# Substitutions in a nanobody designed against ribosomal protein uL22

The target is large ribosomal subunit protein uL22 from the Microgenomates group.

Target sequence: MQVKAEAKYLPISPRKVRLVADLIRGKSMGESLVLLENIPKKGAYFLKKLIYSASANAVNNLNLKEENLVVNQLLVDEGPRVKRMDKSHGARFNRGIIRKRTSHVKVILEERKNK

Starting nanobody, numbered sequentially along its chain: QVQLVESGGGLVQAGGSLRLSCAASGFTYRPHRMAWYRQAPGKEREWVAAIDTVFGTTKYADSVKGRFTISRDNAKNTVYLQMNSLKPEDTAVYYCYVFSLRSYWGQGTQVTVSA

Predicted structure:
């Protein structure tokens, strides 16, 4: 049985999210949360929040056992870029434009069948 | 060694209140989620309320929304369930639940609501 959750328009580049996602893909949900707790990066915060959301649905709505949940897939897609003014070039003529990347992330938790 | 110590159950008249407590100790990793479940005679164990340990988000089963309040004391790793406006159908054994890498269950405390 699989449980899905998605977060869109996260203010972080896909590359940065993928670095963190690669560390937890395939691990148990509990182990993943412990690893994410020890990573002081925005990617870890967003993934932890997303995993908590998926696990809450799994246990509350589907009666799945948290201890059996595995991070089966983490899919990271590029979202739209968001333009921002670069304030480092002086106040009167802030002509610097910074295009901030965003990410869409989907997590798929799967209940481990054996034990 | 993980220990869950439940207290606060008992006999109460309909419309009354009880407060359940569960003190959790002995975890190597902080609990990720703490919850209350209940089981009435002849029925399956059902989820009642949950609180996550990072964001403090609370969730309730529809049957208890507005009557029950889950809370926790972060310093003591203690979770509480304030049960107000109790009904005879709330009669059950109430179990403390903690997830930290794996699931841990309390021994249960009986709550009996008389008409």
């Amino acid at each position: 049985m699989q449980v899905k959750a998605e977060a869109k328009y996260l203010p972080i580049s896909p590359r940065k999210v993928r670095l963190v996602a690669d560390l937890i893909r395939g691990k148990s949900m509990g182990e993943s949360l412990v690893l994410l707790e020890n990573i002081p990066k925005k990617g870890a915060y967003f993934l932890k929040k997303l995993i908590y959301s998926a696990s809450a649905n799994a246990v509350n709505n589907l009666n799945l056992k948290e201890e059996n949940l595995v991070v089966n897939q983490l899919l990271v897609d590029e979202g739209p870029r968001v333009k921002r003014m670069d304030k480092s070039h002086g106040a009167r003529f802030n002509r610097g434009i910074i295009r901030k990347r965003t990410s869409h992330v989907k997590v798929i938790l799967e209940e481990r069948k054996n034990k | 060694q993980v220990q869950l110590v439940e207290s606060g159950g008992g006999l109460v008249q309909a419309g009354g209140s009880l407060r359940l407590s569960c003190a959790a100790s002995g975890f190597t990793y902080r609990p990720h989620r703490m919850a209350w479940y209940r089981q009435a005679p002849g029925k399956e164990r059902e989820w009642v309320a949950a609180i996550d340990t990072v964001f403090g988000t609370t969730k309730y089963a529809d049957s208890v929304k507005g009557r029950f309040t889950i809370s926790r004391d972060n310093a003591k790793n203690t979770v509480y369930l304030q049960m107000n406006s109790l009904k005879p159908e709330d009669t059950a054994v109430y179990y403390c639940y903690v997830f930290s890498l794996r699931s841990y269950w309390g021994q249960g405390t009986q709550v009996t609501v008389s008409a």

Every structure and every effect on binding described here is a computed prediction, not a measurement.

## The CDR loops against the target's helices

Is binding to the target enhanced by the nanobody's D52Y substitution? Yes, it is predicted to be enhanced. In CDR2, binder D52 rests against the target's Y52, which happens to share its number. The new tyrosine keeps that contact and also reaches target A56, while binder S103 loses a backbone hydrogen bond to target E67. An aromatic ring probably covers this largely nonpolar patch of helix better than a short, charged side chain. This variant becomes the template for further substitutions.

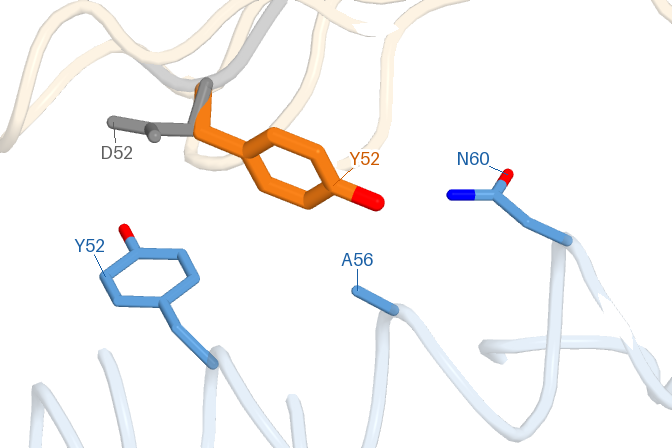
D52Y beside target Y52, A56 and N60, with the old side chain gray, the new one orange and the target's residues blue. In every panel, a dashed line is a polar contact in that particular model; some don't hold up in repeat predictions, and the text doesn't count them.

What happens to binding in the F99Y variant? It likely stays put, according to the model. Binder F99, in CDR3, lies against target M29, G30, E66 and E67. Tyrosine adds a hydrogen bond to the backbone of G30 but gives up the E67 contact, so gain and loss may cancel. The template keeps F99.

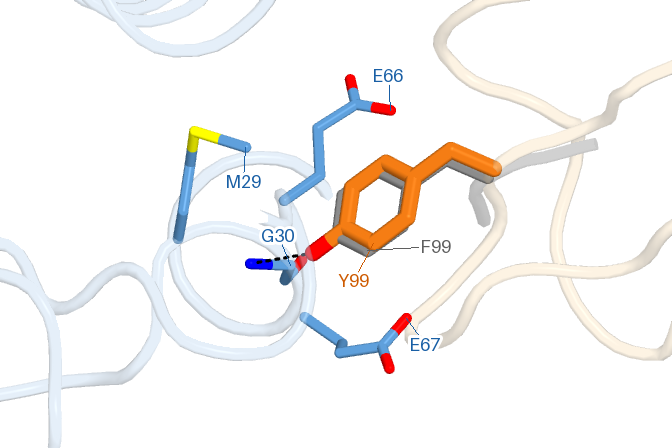
F99Y with target M29, G30, E66 and E67.

Does Y29G/R30K/Y52F leave binding intact? No, it impairs predicted binding. In the template's CDR1, Y29 touches target V34 and R30 forms a salt bridge with target E37, while binder Y52 covers target Y52 and A56. The variant cannot be placed reliably on the target, so its contacts are unknown and no single substitution can be blamed. None is kept.

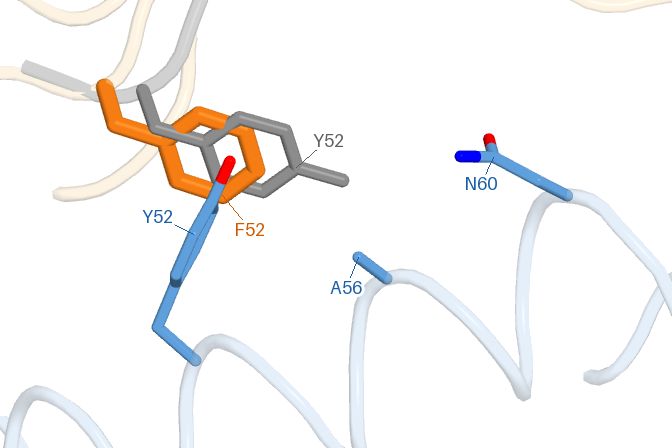
The Y52F substitution with target Y52, A56 and N60.

Does binding go up, go down or stay flat after H32F? Up, in the prediction. Binder H32, in CDR1, touches target L33 and Y52 and makes a hydrogen bond to the latter. Phenylalanine keeps both neighbours without that bond, which suggests that a nonpolar ring is worth more between a leucine and a tyrosine than the polar interaction is. The template now carries H32F/D52Y.

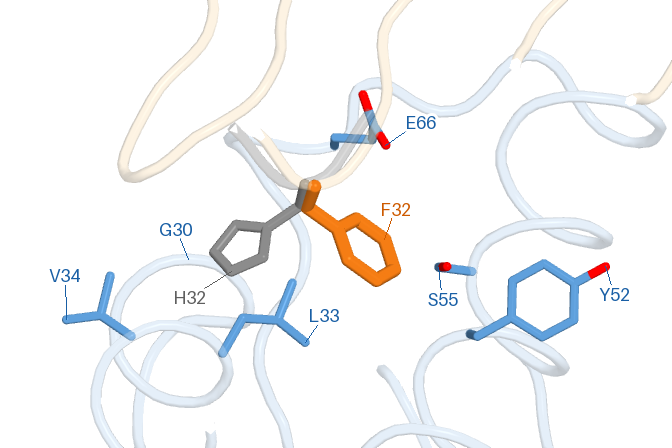
H32F with target G30, L33, V34, Y52, S55 and E66.

## Around target Y52 and V34

Is binding enhanced by T57I? No, predicted binding is essentially unaltered. Binder T57, in CDR2, makes a hydrogen bond to target Y52, and isoleucine replaces it with a nonpolar contact. The target tyrosine, having both a hydroxyl and a ring, seems to accept either partner. The template keeps T57.

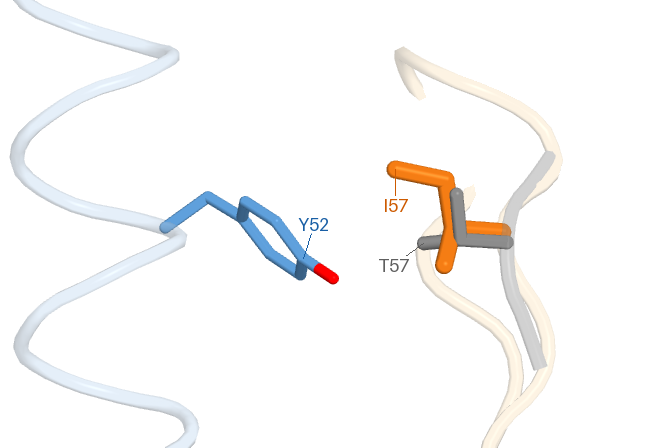
T57I beside target Y52.

What happens to binding in the Y29F/F32L/L101G variant? It is predicted to fall sharply. In the template, Y29 meets target V34, F32 meets target L33 and Y52, and L101 in CDR3 meets target G30 and E31. Removing a hydroxyl, an aromatic ring and a whole side chain together leaves no dependable model of the complex. Their effects cannot be separated, and the variant is dropped.

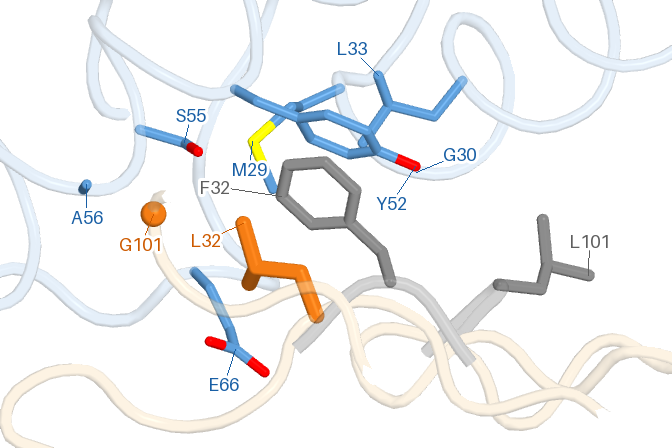
F32L and L101G with target residues including G30, L33 and Y52.

Does Y52A leave binding intact? No, it severely impairs modelled binding. Alanine still touches target Y52 but falls short of A56. Elsewhere, binder F32 gains a backbone hydrogen bond to target Y52, and binder V54 and F99 gain contacts, while binder R33 and L101 lose packing against target E66 and E31. The gains apparently cannot make up for the missing ring, and the template keeps its tyrosine.

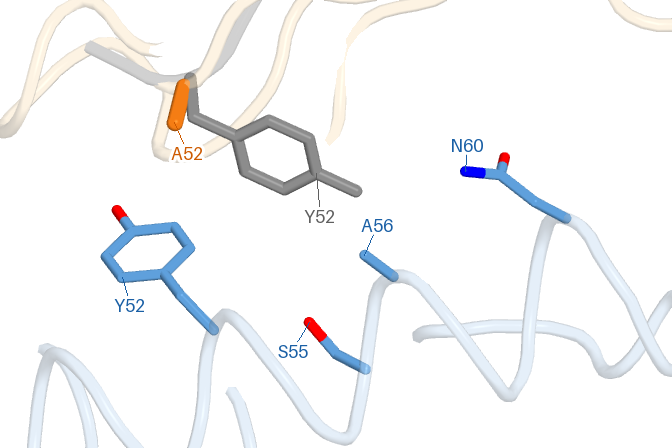
Y52A with target Y52, S55, A56 and N60.

Is binding up, down or flat after Y29R? Down, as computed. In this CDR1 position, tyrosine and arginine both lean on target V34, so the contacts do not explain the loss. A flexible, charged side chain may simply be a poorer partner for valine. Y29 stays in the template.

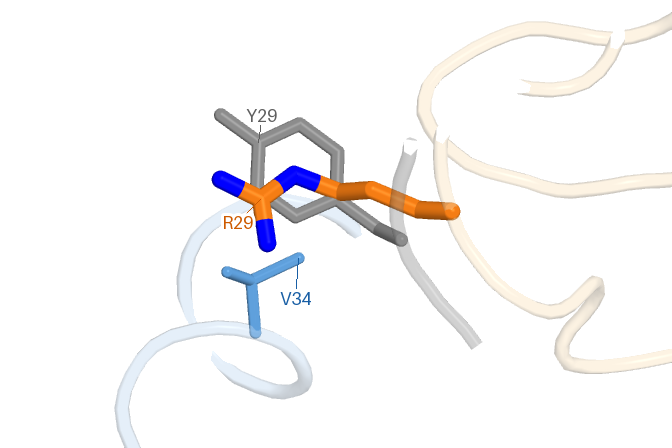
Y29R beside target V34.

## CDR2 and CDR3, from target Y45 to E67

Is binding enhanced by the R30K/Y52F/S103T variant? No, it is predicted to be greatly diminished. In the template, R30 pairs with target E37, Y52 covers target Y52 and A56, and S103 in CDR3 grazes target E67. Each substitution looks conservative, yet the model finds no convincing placement, and the variant is discarded. It shares R30K/Y52F with Y29G/R30K/Y52F, which casts suspicion on that pair without singling out either member.

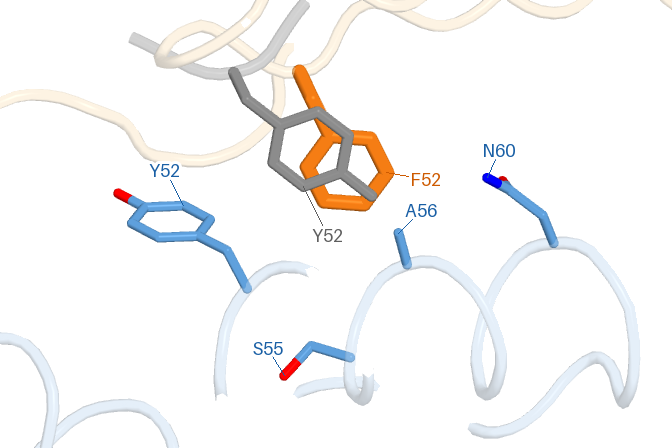
The Y52F substitution with target Y52, S55, A56 and N60.

What happens to binding in the F99G variant? It is expected to drop steeply. The ring of binder F99 spans target M29, G30 and E66, joining parts of the target that are distant in sequence. With glycine, no clear bound arrangement emerges. Lost contact surface is a likely cause, perhaps along with a looser CDR3, and F99 is retained.

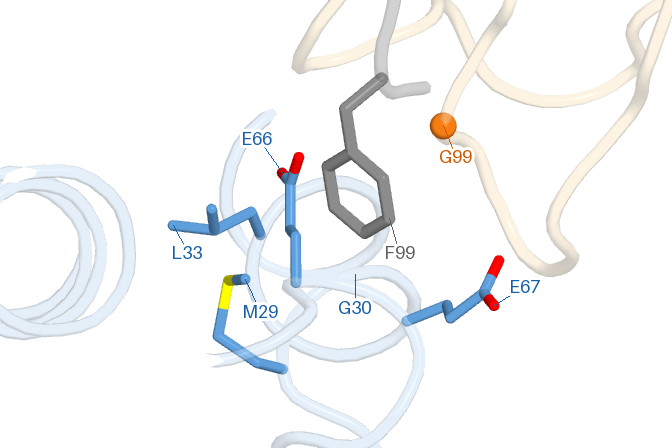
F99G with target M29, G30, L33, E66 and E67.

Does F55N/K59R/S103F leave binding intact? No, predicted binding suffers badly. Binder F55, in CDR2, nestles among target Y45, K48, K49 and Y52, whose rings and lysine stems offer nonpolar surface. Binder K59 only brushes target Y52 and N60, as binder S103 does target E67. Asparagine would plausibly fill the F55 site poorly, but the variant has no trustworthy placement and the other substitutions could also be responsible. The template is unchanged.

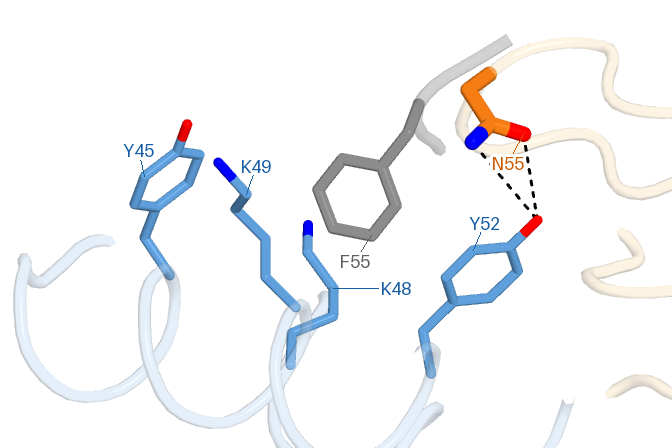
The F55N substitution with target Y45, K48, K49 and Y52.

Up, down or flat: where is binding after Y52L? Far down, in the model. Leucine keeps the contact with target Y52 and loses A56. Binder L101 also leaves target E31, although binder F32 and V54 gain contacts and binder S103 regains its backbone hydrogen bond to target E67. Hydrophobicity alone appears insufficient at binder position 52, so leucine is not kept.

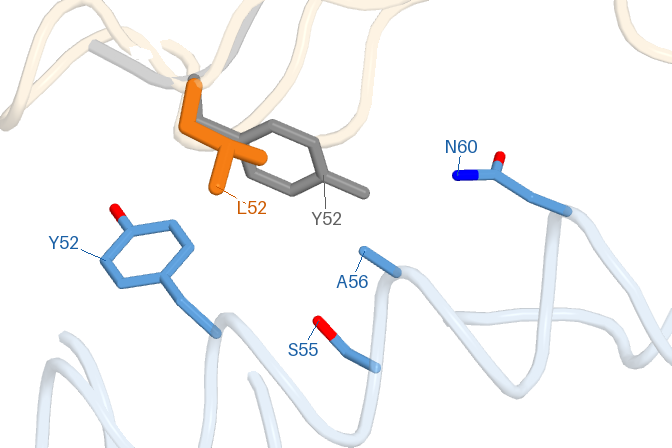
Y52L with target Y52, S55, A56 and N60.

Is binding enhanced by Y52M? No, computed binding is strongly diminished. Methionine likewise touches target Y52 but misses A56, and binder L101 again loses target E31. New contacts from binder F32, R33 and V54 do not compensate. Since alanine, leucine and methionine all lose A56, the template's tyrosine, which stays, probably owes its advantage to a broad, rigid ring that spans a turn of the helix.

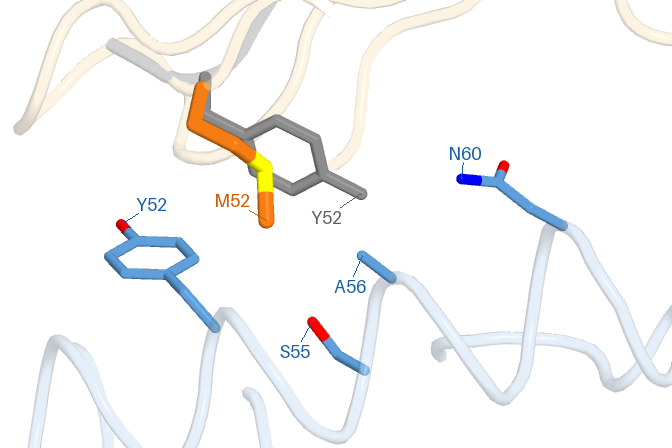
Y52M with target Y52, S55, A56 and N60.

## Around target G30 to V34, E66 and E67

What happens to binding in the Y29F variant? It likely goes down, the model indicates. Phenylalanine rests on target V34 just as tyrosine does. The hydroxyl therefore seems to matter, though no contact shows why. With arginine also disfavored here, the template keeps Y29.

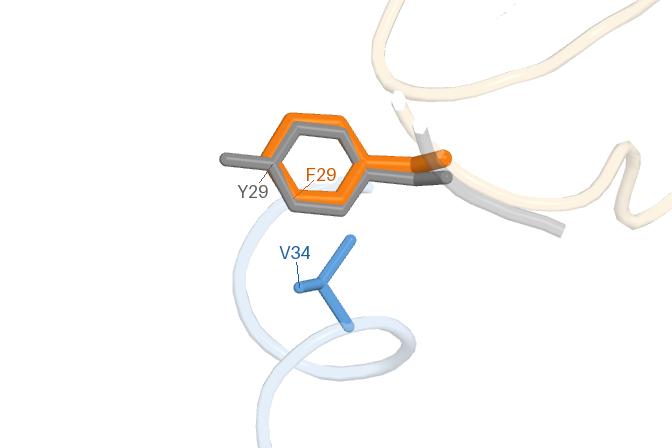
Y29F beside target V34.

Does F32Y/R33M/F99Y leave binding intact? No, it greatly impairs predicted binding, and the nanobody sits differently on the target. Binder residue 32 moves from target L33 and Y52 to G30. Binder R33, in CDR1, has a salt bridge to target E66 and a hydrogen bond to target N60, whereas methionine finds no lasting partner. Binder residue 99 leaves target M29, G30 and E66 for a hydrogen bond with E31. F99Y alone is neutral on an earlier template, so the lost charge or the added hydroxyl at 32 is a likelier cause, but neither is isolated. The variant is set aside.

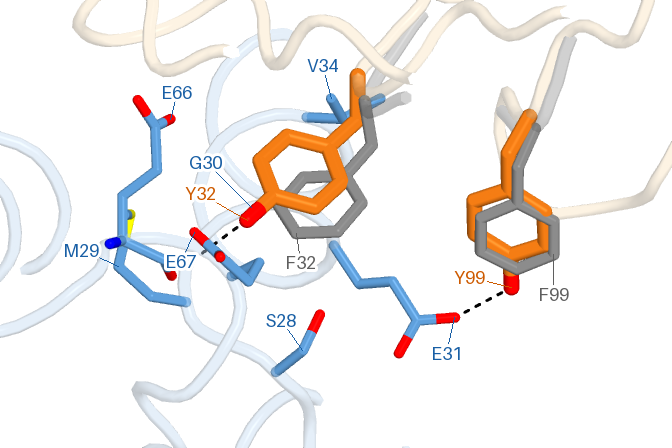
F32Y and F99Y, with the old binder laid onto the new pose, near target residues including M29, G30, E31 and E66.

Is binding up, down or flat after T57I/T58I/L101N? Up, as predicted. In CDR2, I57 trades a hydrogen bond for nonpolar contact with target Y52, while residue 58 has no persistent target contact before or after. In CDR3, L101 lies against target G30 and E31, whereas N101 only skims these and V34. Binder F99 now also reaches target L33. T57I alone is neutral on this same template, so the gain presumably involves T58I, L101N or the combination, perhaps by letting F99 settle more fully. All three substitutions enter the template.

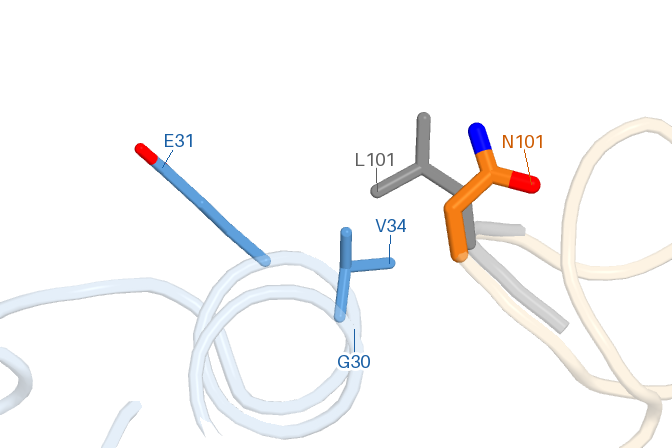
The L101N substitution with target G30, E31 and V34.

Is binding enhanced by F32Q? No, it is predicted to be much diminished. Glutamine keeps the contact with target L33 but loses target Y52, and binder F99 loses its contact with target L33. Together with the gain from H32F, this suggests that the site prefers a nonpolar ring to a polar side chain. F32 remains in the template.

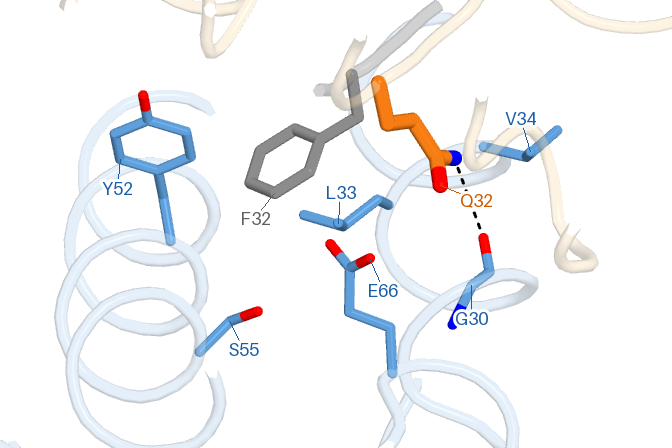
F32Q with target G30, L33, V34, Y52, S55 and E66.

What happens to binding in the S103I variant? Modelled binding falls a long way. In the current template, S103 sits against target E67 and makes a hydrogen bond to it. With isoleucine, the nanobody's position on the target becomes uncertain. A branched, nonpolar side chain has no hydroxyl to offer and may crowd the glutamate, and it is not adopted.

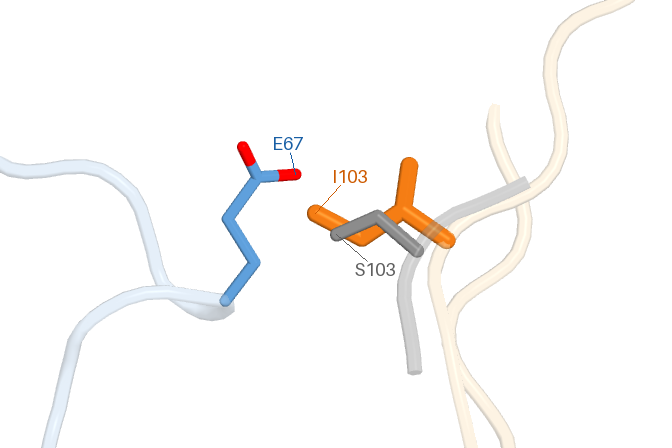
S103I beside target E67.

Does S103G leave binding intact? No, it impairs predicted binding, though less than isoleucine does. Glycine loses the hydrogen bond and keeps only a glancing contact with target E67. Small size alone thus seems insufficient, and serine, which is both small and polar, stays.

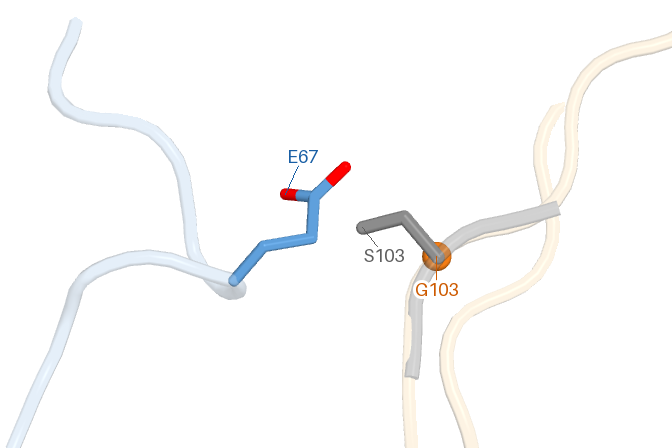
S103G beside target E67.

## The interface as a whole

The best design is H32F/D52Y/T57I/T58I/L101N. It is predicted to bind far better than the starting nanobody, and its interface is modelled with confidence.

Final sequence: QVQLVESGGGLVQAGGSLRLSCAASGFTYRPFRMAWYRQAPGKEREWVAAIYTVFGIIKYADSVKGRFTISRDNAKNTVYLQMNSLKPEDTAVYYCYVFSNRSYWGQGTQVTVSA

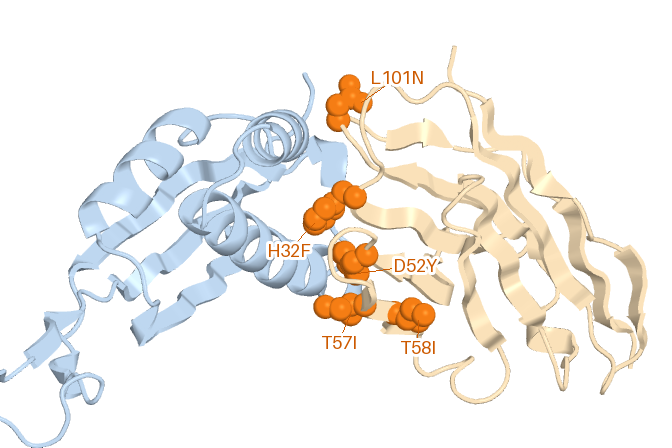
The whole final complex, with the target pale blue, the binder pale orange and the side chains that differ from the start as orange spheres.

The predictions favor a binder that lays aromatic rings across the target's helices, especially around target Y52. The best-supported choices are tyrosine at binder position 52, spanning target Y52 and A56; phenylalanine at 32, between target L33 and Y52; and a ring at 99, over target M29, G30 and E66, where phenylalanine and tyrosine do about equally well. Binder position 29 favors tyrosine against target V34, while 57 accepts threonine or isoleucine. Binder I58 and N101 are supported only as a set with I57.

Beside target E67, the predictions favor a small hydrogen-bonding serine at binder position 103. The final model also pairs binder R30 with target E37, binder R33 and Y97 with target E66, and framework W47 with target N60, and seats binder F55 among target Y45, K48, K49 and Y52. None of these five binder residues is varied alone, so their individual worth is uncertain.

On the binder, the predictions argue against small or aliphatic residues at 52, polar ones at 32, glycine at 99, arginine or phenylalanine at 29, and either nonpolar bulk or no side chain at 103.